The target is the bacterial transcriptional regulator MraZ.

Target sequence: MGNKSNPFPNSFIGEFRYTVDNRGRTNFPAPFRHALSEAAKDRLVIARGLDDCLLVFPRDVWEKHEIEFNYTPYSQKNLRLIQRHLYYGARETGFDGQGRITIPERLQQYAKIGAEALIVGAGDRVEIWNPDVYEKYIGESTESVETILEEYLTRLPGRPAHLPDSLTGNGRERTTD

Starting binder: DDDEERKETVRLVRQMFRELAEEVREDFGDELAEVADLLKEIADRSKNGEAMYLLLMRFAREYARKKAEKEAAS

This is the structural model for those sequences.
Amino acid sequence: MGNKSNPFPNSFIGEFRYTVDNRGRTNFPAPFRHALSEAAKDRLVIARGLDDCLLVFPRDVWEKHEIEFNYTPYSQKNLRLIQRHLYYGARETGFDGQGRITIPERLQQYAKIGAEALIVGAGDRVEIWNPDVYEKYIGESTESVETILEEYLTRLPGRPAHLPDSLTGNGRERTTD
Amino acid sequence: DDDEERKETVRLVRQMFRELAEEVREDFGDELAEVADLLKEIADRSKNGEAMYLLLMRFAREYARKKAEKEAAS
């Protein structure tokens, strides 16, 4: 119960605005770095988003997505094309001595990153946006159909139904100490 | 170019959601009708490509597991 581990590793909430220097370096929010699981080992993967943004995954989260790709039984052609978009050009990165990350030039161009970047927590991943693009995107976004489906994923028939807040009760066993 | 490749990729994700919605209806009928409707609503209305893609992958994996469990039980 009251152990010292983060009970919700790789959970990112908040928006932070930083400058991007001429080498593509920008700060990474200290709360986000502190939220990384130990399994991530301070490593990140930066990839192209499906909106005009970049996705930043903790390394361990990225590995889970790789496994999901390998086990997904649906249309292999469509899956390969989507996978190619995300994986091609993806770059592993870490933090320099000042806690900064580097956004590769090609990814900066993809997301139209200029002198500033908005770094946004998005659940188990982080997003990097051009601030003006993000503002327009948020003004056009619909709400939470994605969130509703996420809740349904924990209740798919075929196992005892539990509300997310009562799922198995394992939330209090974050470590096996 | 990158913008056109991105738009094509998003179109494919939407198509996969629609295909999944039809499959859920065929496999589970009324039992998962709300899930099938939600998948179609995501395909039709969502403007968040990252969320769509990530949800698609999570759903497809869980759904495949559920189908396998149903077939093993029959």

Every structure and every change in binding here is computed, not measured.

Q: Would ordering the binder with lysine in place of Glu5 and glutamine in place of Leu12 give me a better one?

A: No, a worse one is predicted, so the starting design remains the template, the best so far. Its Glu5 forms a salt bridge with target Arg48, and its Leu12 rests against target Leu81 and Ile82. The candidate cannot be placed reliably; the reversed charge, the lost hydrophobic side chain or both could be responsible.

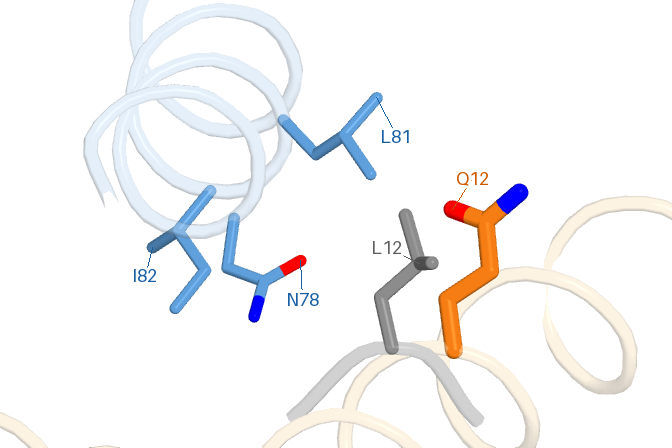
Glutamine (orange) in place of binder Leu12 (gray), with target Asn78, Leu81 and Ile82 in blue. Only one of the repeated predictions is pictured each time, with dashes for its possible hydrogen bonds; the text goes by what most predictions agree on, which may be fewer bonds.

Q: Would a binder with tryptophan in place of Glu31 and methionine in place of Arg61 be a stronger or a weaker candidate?

A: Weaker, by prediction, and the template stays. Binder Glu31 has no steady partner, and Arg61 only grazes target Ile67 and Glu68. No dependable complex emerges for the candidate, which these sparse contacts do not explain.

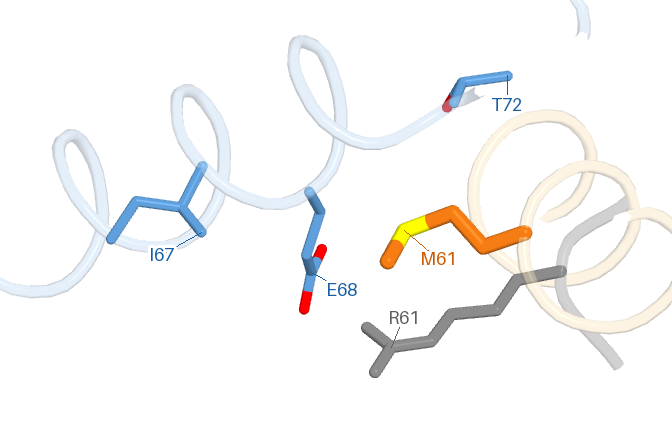
Methionine in place of binder Arg61, with target Ile67, Glu68 and Thr72.

Q: Might you tell me whether glycine in place of Asn48 weakens the binder?

A: It is predicted to be stronger, in fact, and becomes the template. This loop residue gives up a hydrogen bond to target Tyr137, and the binder shifts. Binder Arg45 gains a salt bridge to target Glu151, and binder Lys47 pairs backbones with target Glu143. Glycine's flexibility may let the loop settle more favorably.

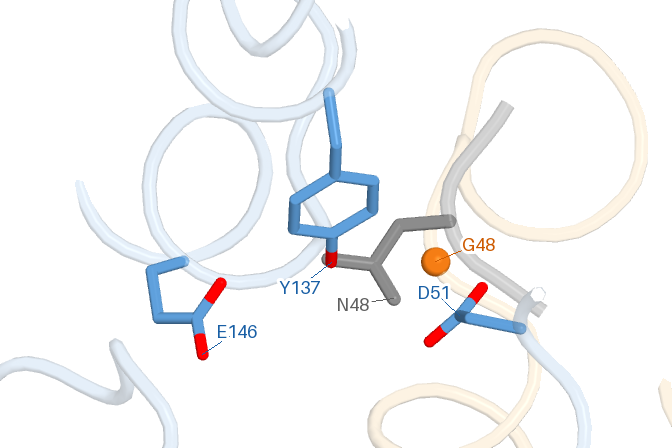
Glycine in place of binder Asn48, with target Asp51, Tyr137 and Glu146.

Q: Where does a candidate with glutamine in place of Glu34 and alanine in place of Val35 land relative to the template?

A: On par in predicted binding, so neither mutation is kept. In the binder's second helix, position 34 trades target Leu156 for Tyr152, while the smaller alanine loosens contact with target His162. Gains and losses may cancel.

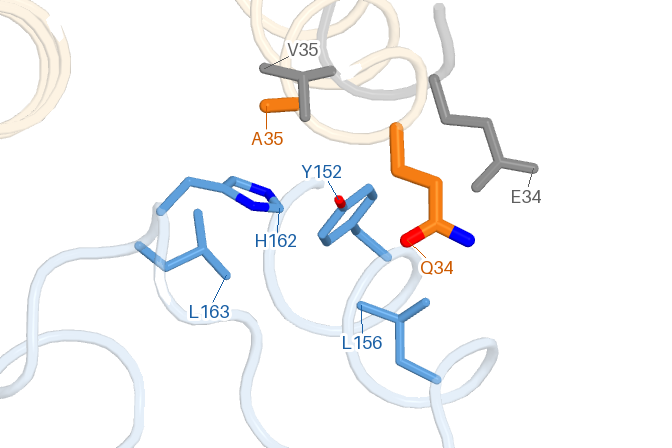
Glutamine and alanine in place of binder Glu34 and Val35, with target Tyr152, Leu156 and His162.

Q: May I ask whether leucine in place of Tyr53 and tyrosine in place of Leu56 are bad news for the binder?

A: No, they are very good news: predicted binding is far better, and both are kept. In the third helix, Leu53 retains target Leu50 and Ile82 and exchanges Leu86 for Phe69. Binder Leu56 has no regular partner, whereas tyrosine reaches target Ser75, lying against it and forming a hydrogen bond. Either mutation or both could supply the gain.

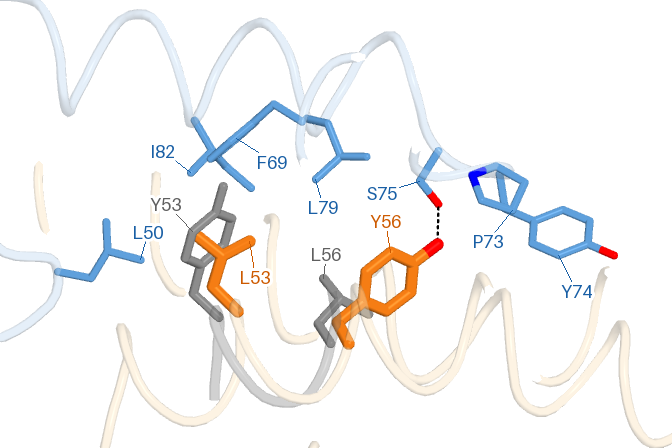
Leucine and tyrosine in place of binder Tyr53 and Leu56, with target Leu50, Phe69, Ser75 and Ile82.

Q: Would ordering proline in place of Val10 and glutamate in place of Arg45 get me a better binder?

A: No, a far worse one is expected, and the template holds. The binder shifts, position 10 leaves target Leu50, and position 45 loses salt bridges to target Glu143 and Glu151. Proline probably distorts the first helix, and glutamate may be repelled by those acidic partners.

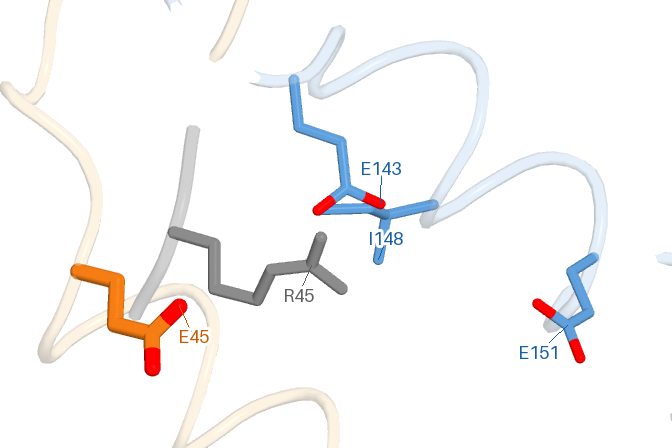
Glutamate in place of binder Arg45, with target Glu143, Ile148 and Glu151.

Q: Is a candidate with leucine in place of Glu5 and glutamine in place of Glu62 stronger or weaker?

A: Far weaker, the prediction suggests, so it is dropped. Binder Gln62 gains a hydrogen bond to the backbone of target Ala161, but leucine cannot keep the salt bridge to target Arg48. That loss is a plausible cause, though it is not tested alone.

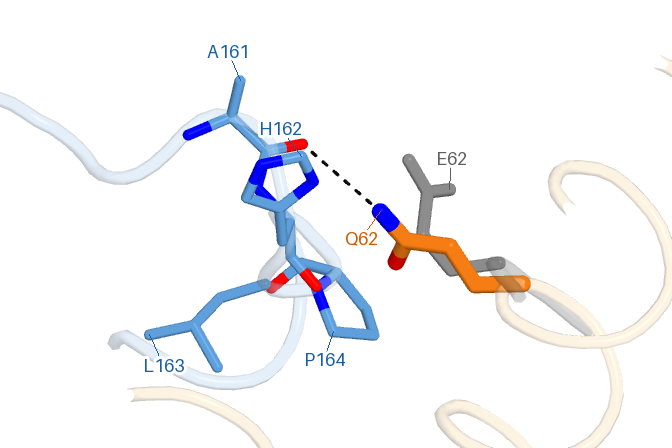
Glutamine in place of binder Glu62, with target Ala161, His162 and Pro164.

Q: I wonder, do tyrosine in place of Gly49 and lysine in place of Ala60 weaken the binder?

A: Yes, its computed binding is far weaker, and neither is kept. In the template, Gly49 hydrogen-bonds through its backbone to target Asp51, and Ala60 sits against target Pro73. The candidate has no trustworthy placement, perhaps because one or both sites lack room for a large side chain.

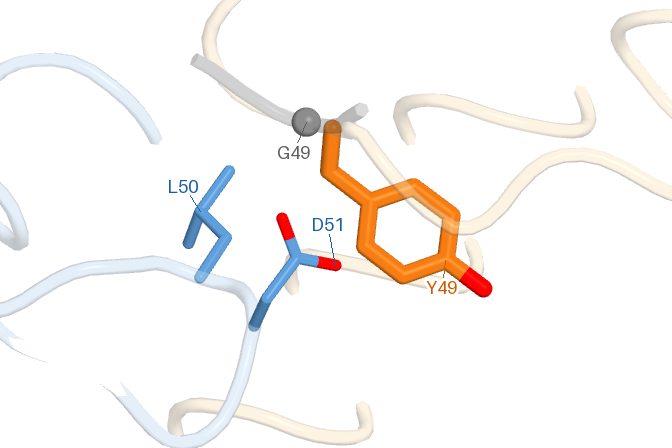
Tyrosine in place of binder Gly49, with target Leu50 and Asp51.

Q: Where do alanine in place of Gly49 and lysine in place of Arg58 put the binder relative to the template?

A: Above it in predicted binding, making this the new template. Binder Ala49 keeps the bond to target Asp51 and adds contact with target Leu50, while position 58 loses its hydrogen bond to target Ser166. A methyl group may fit where a ring cannot, although the paired mutations leave the credit uncertain.

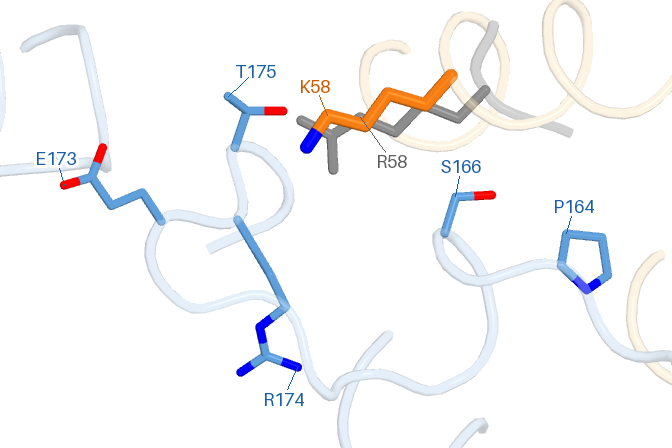
Lysine in place of binder Arg58, with target Ser166 and Thr175.

Q: Would I get a better binder by ordering isoleucine in place of Tyr56?

A: No, a far worse one is predicted, so tyrosine stays. It lies against target Thr72 and Ser75 and hydrogen-bonds to the serine, whereas isoleucine makes no lasting contact. Binder Met16 and Leu20 lose contacts too. This lone mutation shows that Tyr56 matters, probably through its reach and its hydroxyl.

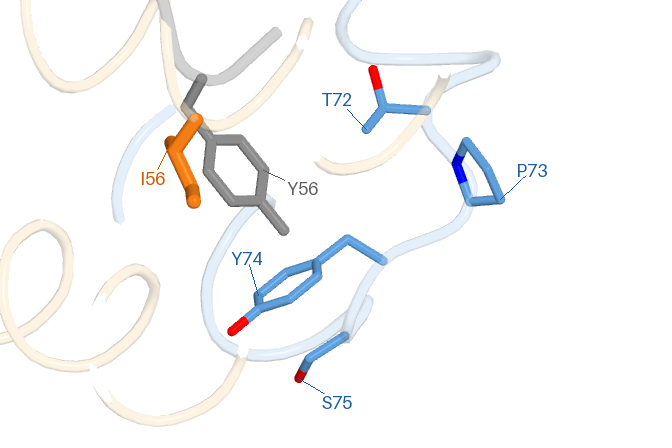
Isoleucine in place of binder Tyr56, with target Thr72 and Ser75.

Q: Would tyrosine in place of Asp2 and glutamate in place of Leu54 make a stronger or a weaker candidate?

A: Neither; it is modelled as equivalent, and the template stands. Binder position 2 swaps a salt bridge to target Arg48 for contact with target Gln109. Binder Glu54 bonds with target His65 and Arg125, but the target's negative Glu68 nearby may offset that benefit.

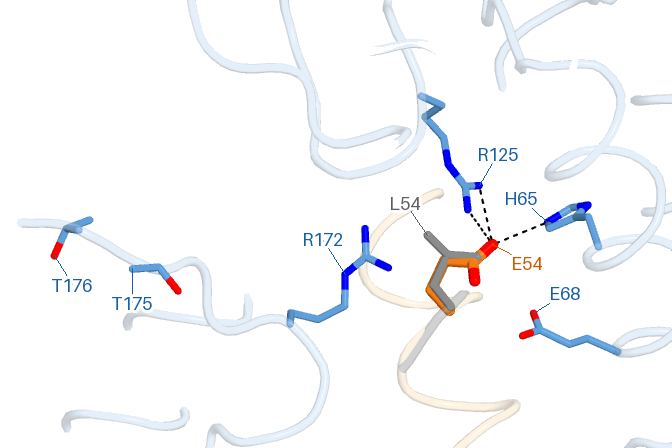
Glutamate in place of binder Leu54, with target His65, Glu68 and Arg125.

Q: Could you tell me if tyrosine in place of Glu5 and methionine in place of Tyr56 make the binder weaker?

A: Yes, far weaker by prediction, and both are discarded. No reliable arrangement on the target emerges. The mutations remove the groups that bond with target Arg48 and Ser75, so either loss could contribute.

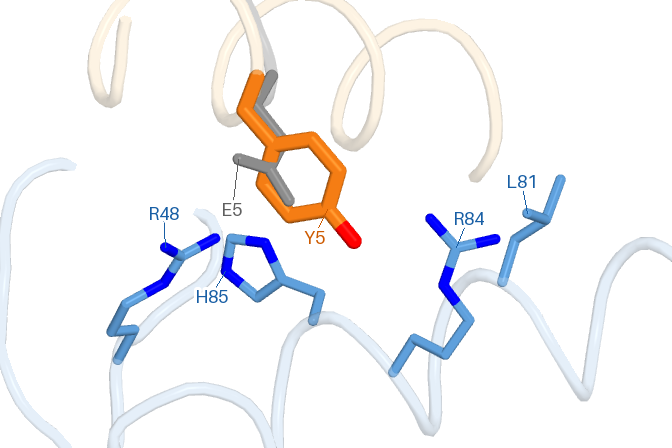
Tyrosine in place of binder Glu5, with target Arg48 and His85.

Q: Do isoleucine in place of Leu20 and arginine in place of Glu50, I wonder, leave the binder weaker?

A: Yes, it is expected to be far weaker, and the template is unchanged. Binder Leu20 touches target Tyr74, and binder Glu50 forms a salt bridge with target Arg125. Arginine there might be repelled, but the candidate's position is too uncertain to tell.

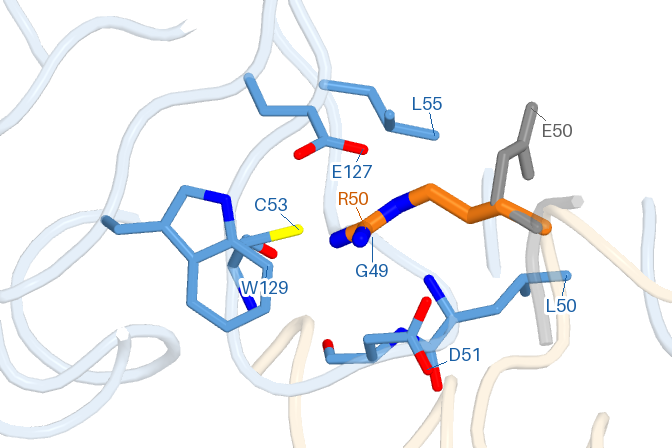
Arginine in place of binder Glu50, overlaid on the template's pose, with target Leu50, Asp51 and Leu55.

Q: Where does a candidate with isoleucine in place of Thr9 and tryptophan in place of Glu50 land against the template?

A: Above it, as computed, and both mutations carry forward. Binder Ile9 keeps target Leu50 and Ile82 and adds His85. Binder Trp50 gives up the salt bridge but nestles among target Leu50, Leu55, Phe57, His65, Phe69, Leu86 and Arg125. This largely hydrophobic pocket seems to suit a broad ring, though isoleucine may share the credit.

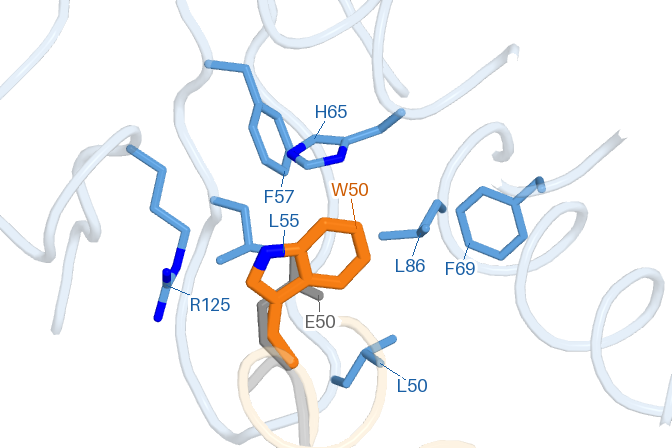
Tryptophan in place of binder Glu50, with target Leu55, Phe57, Phe69, Leu86 and Arg125.

Q: If you don't mind my asking, are glutamate in place of Asp37 and glutamine in place of Arg45 bad news for the binder?

A: Neither good nor bad for predicted binding, so the template stays. Binder position 37 hardly engages the target either way. Binder Gln45 loses target Ile148 and the salt bridge to Glu151 but retains the backbone bond to target Glu143, suggesting that the positive charge is dispensable.

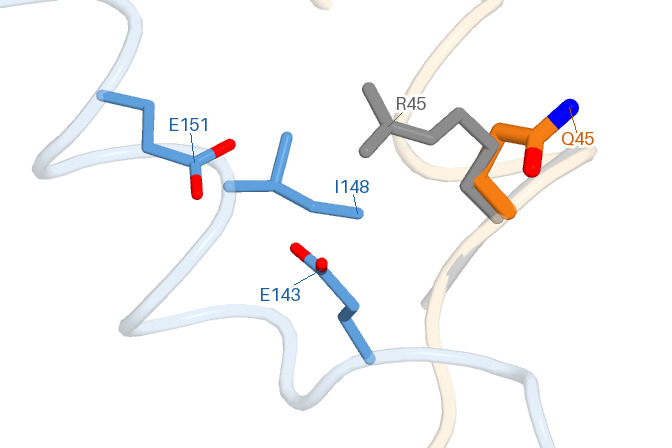
Glutamine in place of binder Arg45, with target Glu143, Ile148 and Glu151.

The best design overall, predicted to bind far better than the start, is: DDDEERKEIVRLVRQMFRELAEEVREDFGDELAEVADLLKEIADRSKGAWAMLLLYMKFAREYARKKAEKEAAS

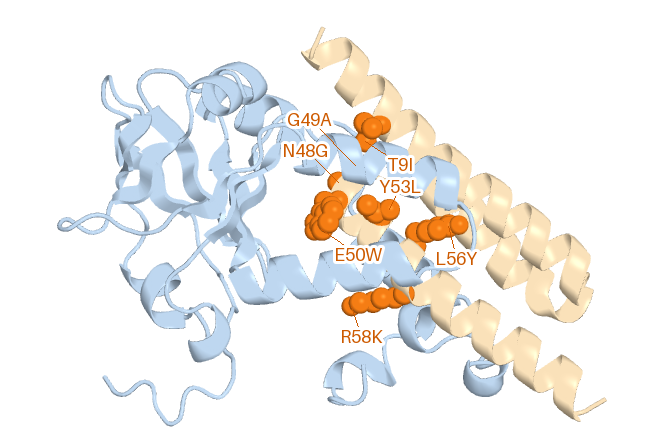
The final complex, with the target pale blue, the binder pale orange and side chains changed from the start as orange spheres.

The predictions favor a hydrophobic center on the binder: tryptophan at 50 in the pocket around target Phe57 and Phe69, with isoleucine at 9 and leucine at 53 against target Leu50 and Ile82. Each arrives alongside another mutation, so their separate contributions are uncertain. The clearest individual preferences are for tyrosine at binder position 56, reaching target Ser75, and glycine in the loop at 48. The predictions also appear to favor a small residue such as alanine at 49, and glutamate at 5 facing target Arg48.

They argue against replacing binder Tyr56 with isoleucine. On the less direct evidence of paired mutations, they also disfavor losing binder Glu5, or placing proline at 10, a negative charge at 45, a bulky ring at 49 or arginine at 50.